# A nanobody against ribosomal protein L24

A cysteine in a surface loop, flanked by two alanines, lay at the heart of the site examined on the 50S ribosomal protein L24 of Desulfonatronovibrio hydrogenovorans. The binder was a 124-residue nanobody, numbered here sequentially along its chain rather than by an antibody scheme. All structures and effects on binding were computed, and none was measured.

Target sequence: MISMKIRQNDKVMIVSGKDKSKIGKVVKILSNDNKVLVEGLNKVKRHVKPNPYKQEQGGIKEIESPVHVSNVRVVCDACANPTKIGYRFTEDGKKIRYCKKCDENF

Starting nanobody sequence: QVQLVESGGGLVQAGGSLTLSCVASGRTSSIKMMGWFRQAPGKEREFVAAINPTYGLANYADSVKGRFTISRDDAKNTVYLQMNSLKPEETAVYYCAAKLRITPYTTAEYYDYWGQGTQVTVSS

In the starting model, the binder's CDR2 loop lay against target strand residues, including Met13, Ile23, Asn81 and Pro82. Its CDR3 loop met the target's Asp77, Ala78, Cys79 and Ala80, along with Lys101 and Glu104. Each variant was made from, and compared with, the best design up to that point, called the parent sequence. All changes were in the binder.

## CDR3 beside the cysteine loop

I102L altered an isoleucine that packed against the target's Cys79 and Lys101. The result was a predicted loss, and the variant could not be placed on the target with confidence. Leucine has the same volume but branches farther from the backbone, so shape probably mattered here.

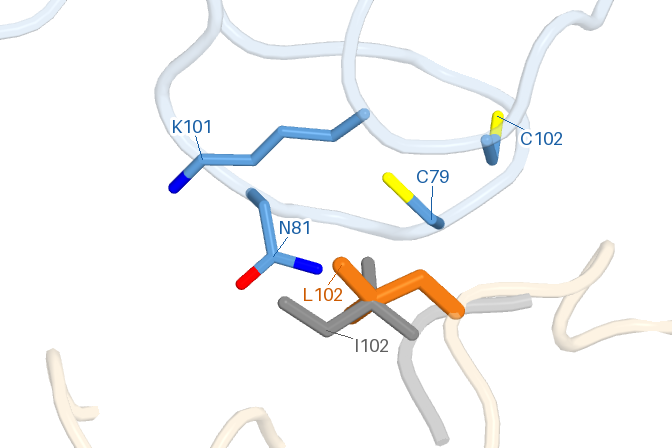
I102L near target Cys79, Asn81, Lys101 and Cys102, with the old side chain in gray, the new one in orange and target residues in blue. Each close-up shows one of several predicted models, with close polar atoms joined by dashes; a bond that most other predictions lack is treated as absent in the text.

I102V shortened the same side chain between Cys79 and Lys101. This variant was predicted to bind worse and also lacked a reliable pose. Valine keeps the branch point of isoleucine but has one less carbon, which may have been needed to reach the target.

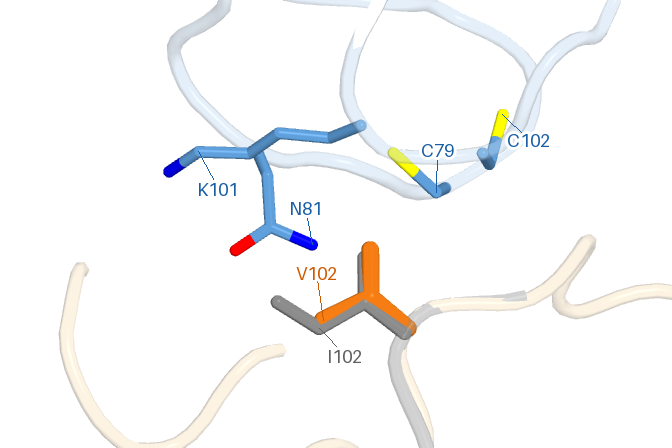
I102V with target Cys79, Asn81, Lys101 and Cys102.

T106R replaced a threonine that had no consistent contact with the target. Predicted affinity rose, and T106R entered the parent sequence. The arginine only grazed the target's Asp77 in this model, but a long, positive side chain near that carboxylate plausibly added electrostatic attraction.

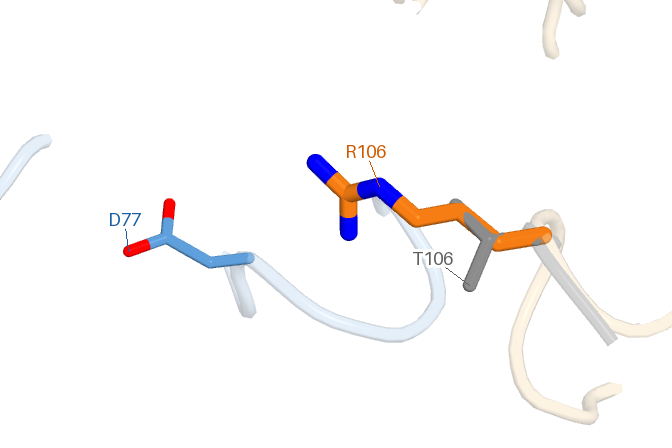
T106R beside target Asp77.

## CDR2 on the strands

Y55L removed an aromatic ring that rested on the target's Met13 and Pro82. The modelled interaction became weaker. Leucine kept Pro82 but lost Met13, suggesting that the broader ring was needed to span both. A new hydrogen bond from the binder's Arg106 to the backbone of Asp77 did not compensate.

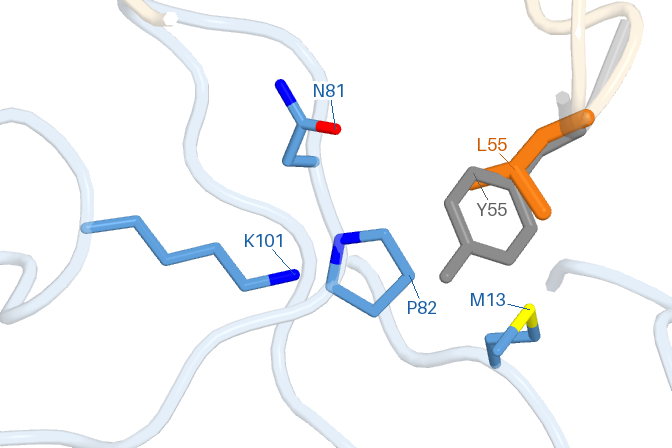
Y55L with target Met13, Asn81, Pro82 and Lys101.

T54D/L57I changed a threonine without steady target contact and a leucine that packed on the target's Ile23. The pair gave a predicted gain, and both changes were carried forward. Asp54 stayed clear of the target, whereas Ile57 reached Val75, Ala80 and Pro82 as well as Ile23. The binder's Pro104 also settled against Ala78. Fuller coverage of the hydrophobic patch was a plausible cause, although neither change was tested alone.

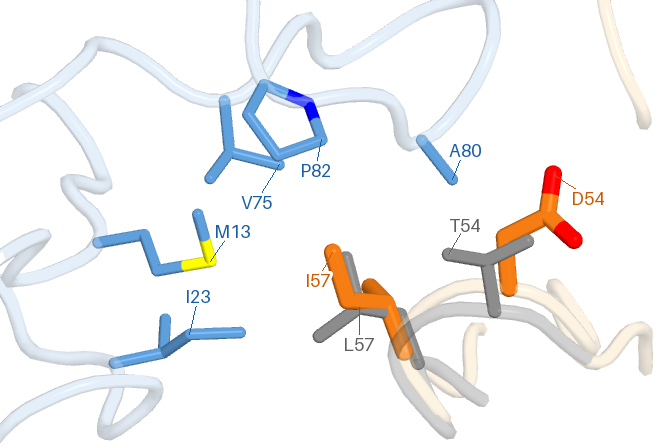
T54D/L57I with target Met13, Ile23, Val75, Ala80 and Pro82.

N52R replaced an asparagine that hydrogen-bonded to the target's Asn81 and to the backbone of Ala80. Predicted affinity fell sharply, and no dependable pose emerged. Arginine can donate hydrogen bonds, but it was probably too long for partners that a short amide already reached.

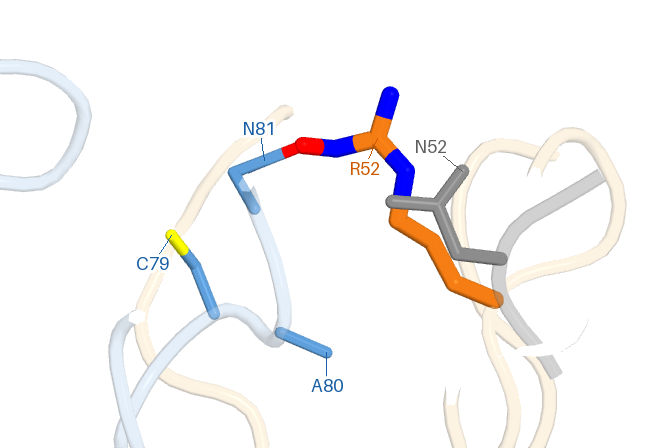
N52R beside target Cys79, Ala80 and Asn81.

## The CDR3 edge near target Cys102

T103Y enlarged a threonine that only brushed the target's Ala78, Cys79 and Cys102. A large predicted loss followed, with the binder's placement left uncertain. There may have been too little room for a rigid aromatic ring.

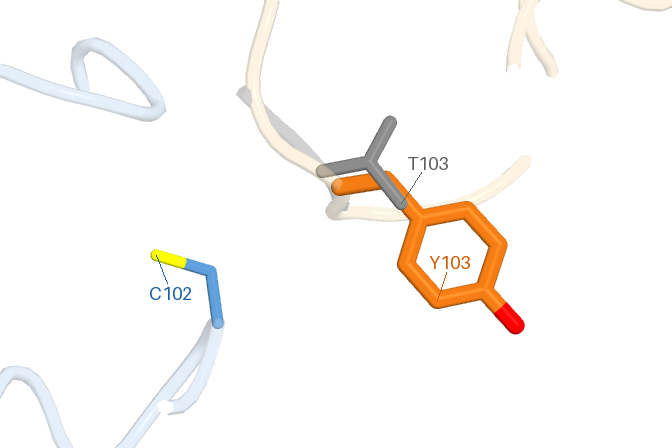
T103Y near target Cys102.

T103L put an aliphatic side chain in place of the same lightly touching threonine. Predicted binding was essentially unchanged, and the parent sequence kept Thr103. Leucine made the same glancing contacts, so the hydroxyl appeared dispensable and the added hydrophobic surface seemed to find no use.

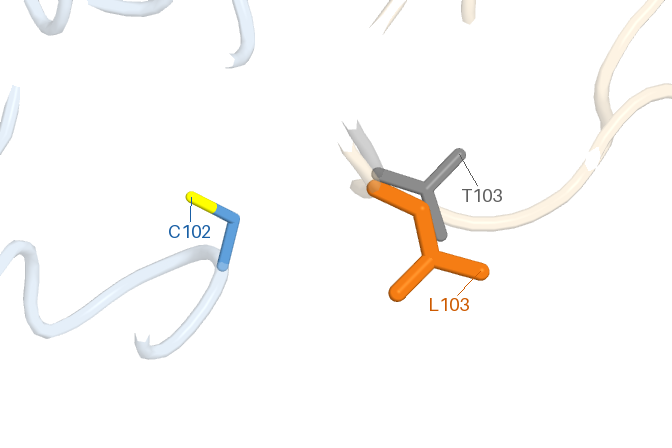
T103L near target Cys102.

## Both loops around Ala80 and Asn81

N52Y/I57A changed the asparagine bonded to the target's Ala80 and Asn81, together with the isoleucine covering Ile23, Val75, Ala80 and Pro82. The variant was predicted to bind far worse and had no trustworthy pose. A bulky ring at the polar site or the loss of hydrophobic cover could each have been responsible.

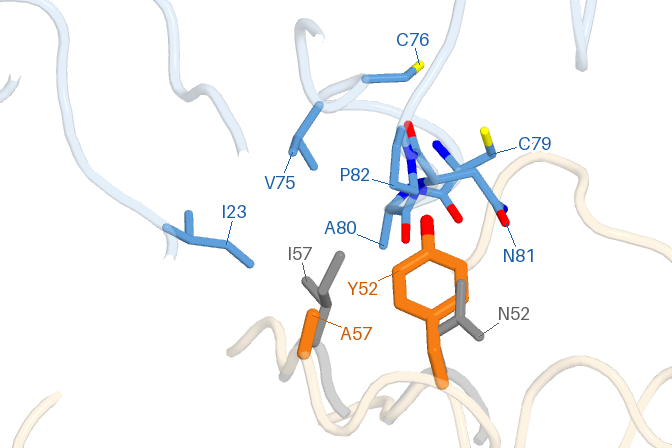
N52Y/I57A laid onto the parent's pose, with target Ile23, Val75, Cys79, Ala80, Asn81 and Pro82.

I102H introduced a polar ring where isoleucine now packed on the target's Cys79, Asn81 and Lys101. The change was computed to be strongly unfavorable. Histidine formed a hydrogen bond to Asn81 and stayed against Lys101, but it left Cys79. The new bond apparently could not make up for that packing.

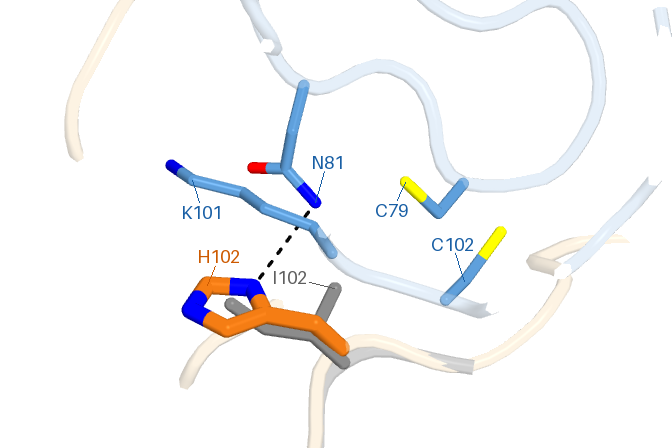
I102H with target Cys79, Asn81, Lys101 and Cys102.

I102F placed a nonpolar ring at the same junction of Cys79, Asn81 and Lys101. The modelled interaction became much weaker. Phenylalanine packed on Asn81 and Lys101 but, like histidine, missed Cys79. Together, the four replacements suggested that the position depended on the particular shape of isoleucine more than on hydrophobicity alone.

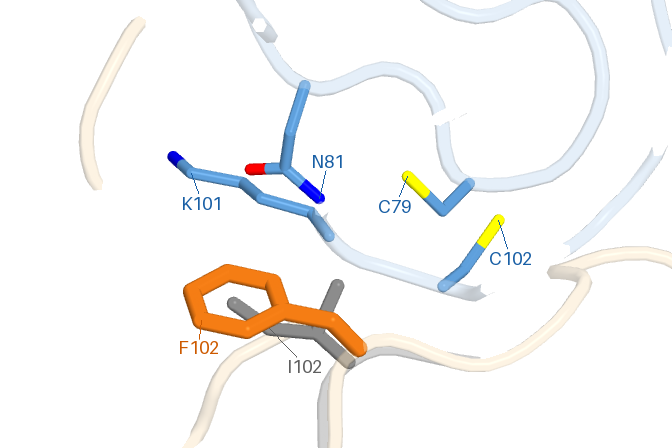
I102F with target Cys79, Asn81, Lys101 and Cys102.

N59D added a negative charge to a CDR2 residue in faint contact with the target's Lys11 and Ala80. It was predicted to bind worse. Asp59 formed no salt bridge with Lys11 and made no steady contact at all, although the binder's Met33 gained packing on Ala80 and its Tyr105 on Asp77. These contacts did not explain the loss, and repulsion from Asp77 was only a possibility.

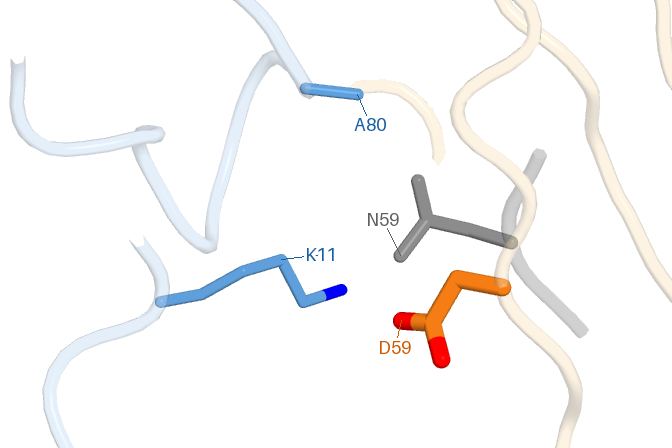
N59D near target Lys11 and Ala80.

## The target backbone from Asp77 to Ala80

Y55N/Y105M replaced two tyrosines. Tyr55 lay on the target's Met13 and Pro82, while Tyr105 packed along Ala78, Cys79 and Ala80 and hydrogen-bonded to the backbone of Asp77 and, through its own backbone, to that of Ala78. The predicted loss was large.

Asn55 merely skimmed Ala80, Asn81 and Pro82. Met105 kept the Ala78 bond and the packing on both alanines, but lost Cys79 and Asp77. Elsewhere in the binder, Asn59 took up a bond to the Asp77 backbone and Pro104 left Ala78. The loss of Met13 echoed Y55L, but the two changes could not be separated.

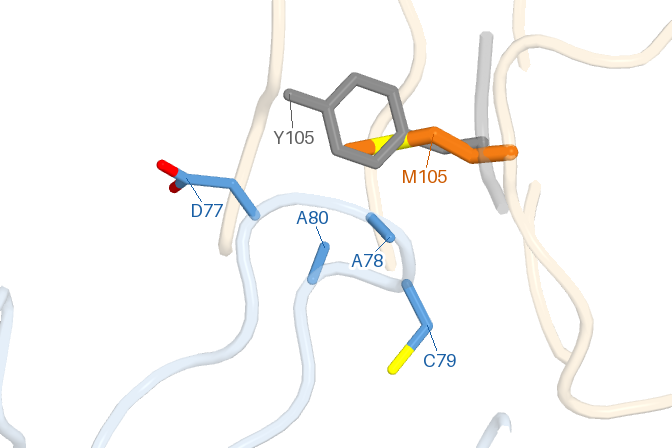
Y105M with target Asp77, Ala78, Cys79 and Ala80.

Y105N exchanged only the tyrosine running along Asp77 to Ala80, this time for a small amide. The modelled interaction grew stronger, and Y105N joined the parent sequence. Asn105 kept the main-chain bond to Ala78, packed on Cys79 and added a hydrogen bond to the Cys79 backbone. Asn59 again bonded to the Asp77 backbone, and Pro104 again left Ala78. A short polar side chain seemed to suit the loop's exposed backbone, with the added bond outweighing the lost packing.

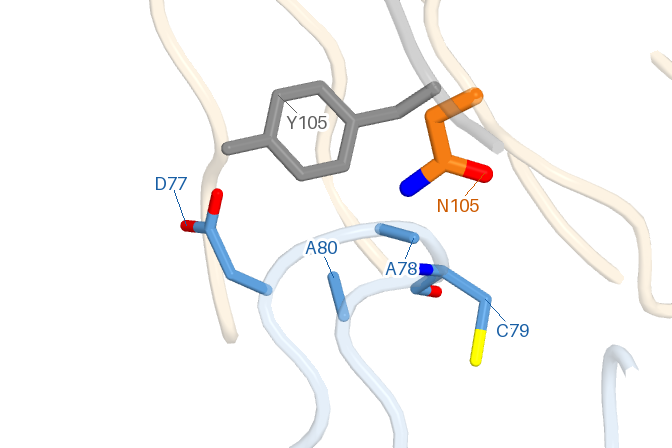
Y105N with target Asp77, Ala78, Cys79 and Ala80.

N105W put the largest side chain in place of the asparagine bonded to Ala78 and Cys79. Predicted affinity dropped steeply, and the complex could no longer be modelled with confidence. The indole probably crowded the loop and could not reproduce the amide's hydrogen bonding.

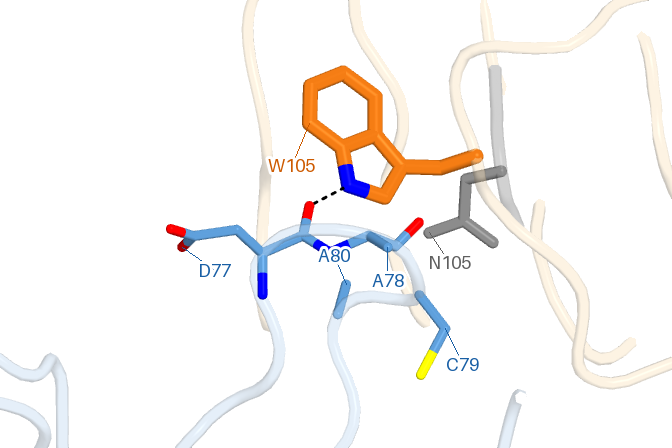
N105W with target Asp77, Ala78, Cys79 and Ala80.

## CDR3 opposite the Asp77 carboxylate

R106P replaced an arginine that by now formed a salt bridge with the target's Asp77 and a hydrogen bond to its backbone. This was computed to be highly unfavorable. Proline lost both interactions and only lightly touched Ala78. The missing charge was a likely cause, and the ring may also have constrained CDR3.

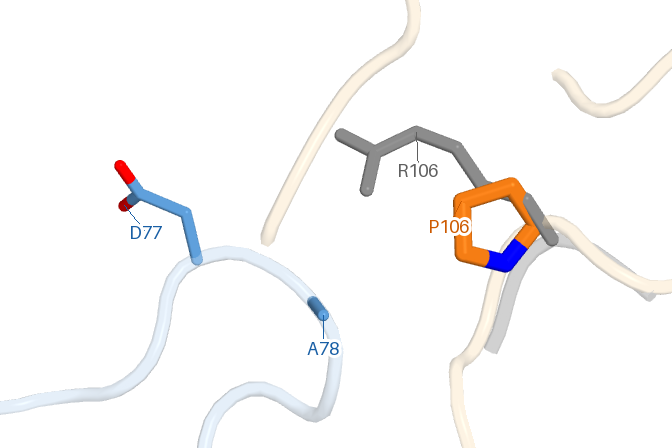
R106P near target Asp77 and Ala78.

T103L/R106E changed the threonine at the fringe of Ala78, Cys79 and Cys102 and reversed the charge paired with Asp77. The variant was predicted to bind much worse. Leu103 kept the same slight contacts, while Glu106 had no lasting contact with the target. Because T103L alone had been neutral in an earlier parent, the glutamate facing a like charge was the more probable cause.

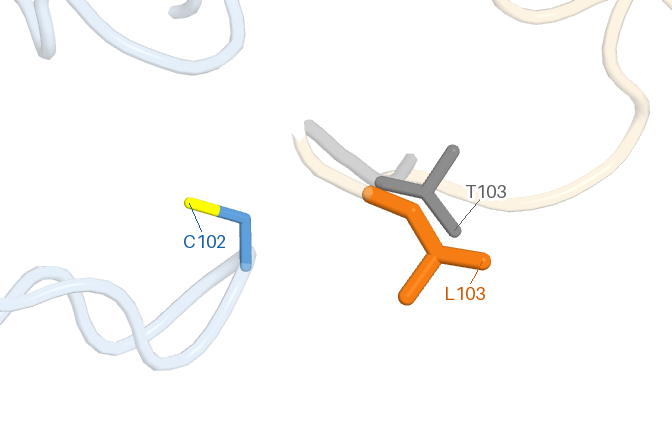
T103L near target Cys102.

R106L substituted an uncharged, hydrophobic side chain for the arginine bound to Asp77. The modelled interaction weakened greatly, and leucine found no steady partner. Since this change involved neither proline's rigidity nor glutamate's repulsion, losing the arginine's interactions appeared sufficient for a large loss.

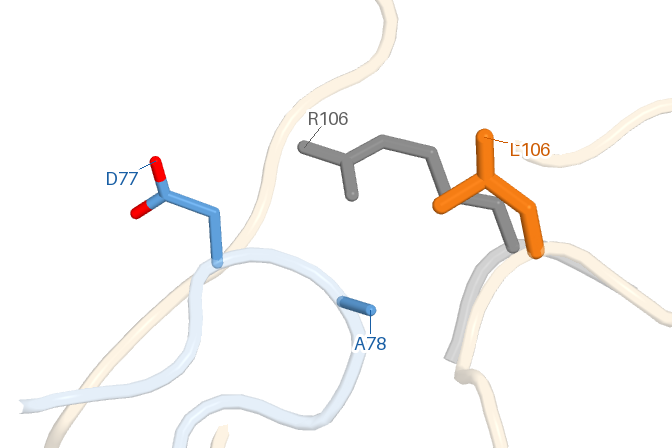
R106L near target Asp77 and Ala78.

T103V/N105Y altered the peripheral threonine and restored tyrosine in place of the asparagine bonded to Ala78 and Cys79. Predicted affinity fell substantially. Val103 touched the target as lightly as threonine had. Tyr105 packed from Asp77 to Ala80 and bonded to the backbones of Asp77 and Ala78, but not Cys79. The binder's Asn59 and Arg106 both lost their bonds to the Asp77 backbone, and Ile102 left Asn81. The ring may have displaced these neighbors, in keeping with the Y105N result, though a contribution from valine could not be excluded.

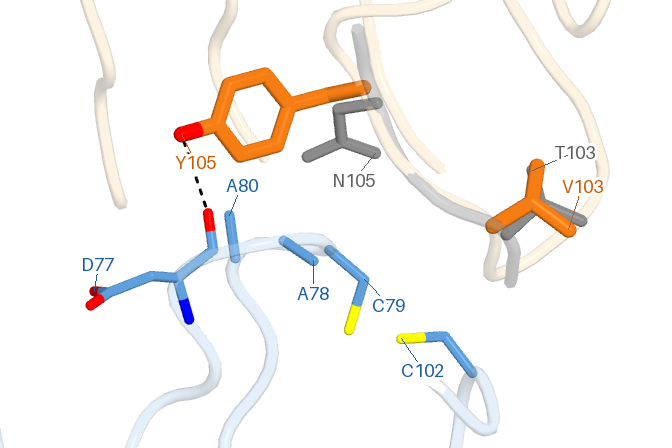
T103V/N105Y with target Asp77, Ala78, Cys79, Ala80 and Cys102.

## What the site favored

The best design overall carried T54D/L57I/Y105N/T106R. It was predicted to bind far better than the starting nanobody, and its interface was modelled with confidence.

Final nanobody sequence: QVQLVESGGGLVQAGGSLTLSCVASGRTSSIKMMGWFRQAPGKEREFVAAINPDYGIANYADSVKGRFTISRDDAKNTVYLQMNSLKPEETAVYYCAAKLRITPNRTAEYYDYWGQGTQVTVSS

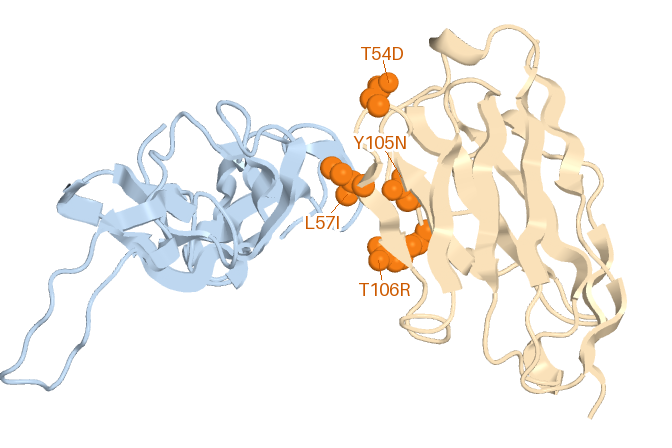
The whole final complex, with the target in pale blue, the binder in pale orange and side chains that differ from the start as orange spheres.

Along the target's Asp77 to Asn81 stretch, the predictions favored closely matched polar groups. Binder Asn52 bonded to Ala80 and Asn81, Asn105 to the backbones of Ala78 and Cys79, and Asn59 to the backbone of Asp77. Arg106 supplied the positive charge opposite Asp77.

Around these bonds, the predictions favored nonpolar side chains of specific shape: isoleucine at binder position 102 against Cys79, Asn81 and Lys101, and tyrosine at 55 across Met13 and Pro82. Ile57 covered Ile23, Val75 and Ala80, although its predicted benefit was seen only together with Asp54. Pro104 packed on Glu104 but was never varied, and position 103 tolerated leucine without a predicted gain.

The predictions argued against large side chains at binder positions 52 and 105, an aromatic ring at 103, smaller residues at 55 and a negative charge at 59. They also disfavored every replacement tried for Ile102 or Arg106.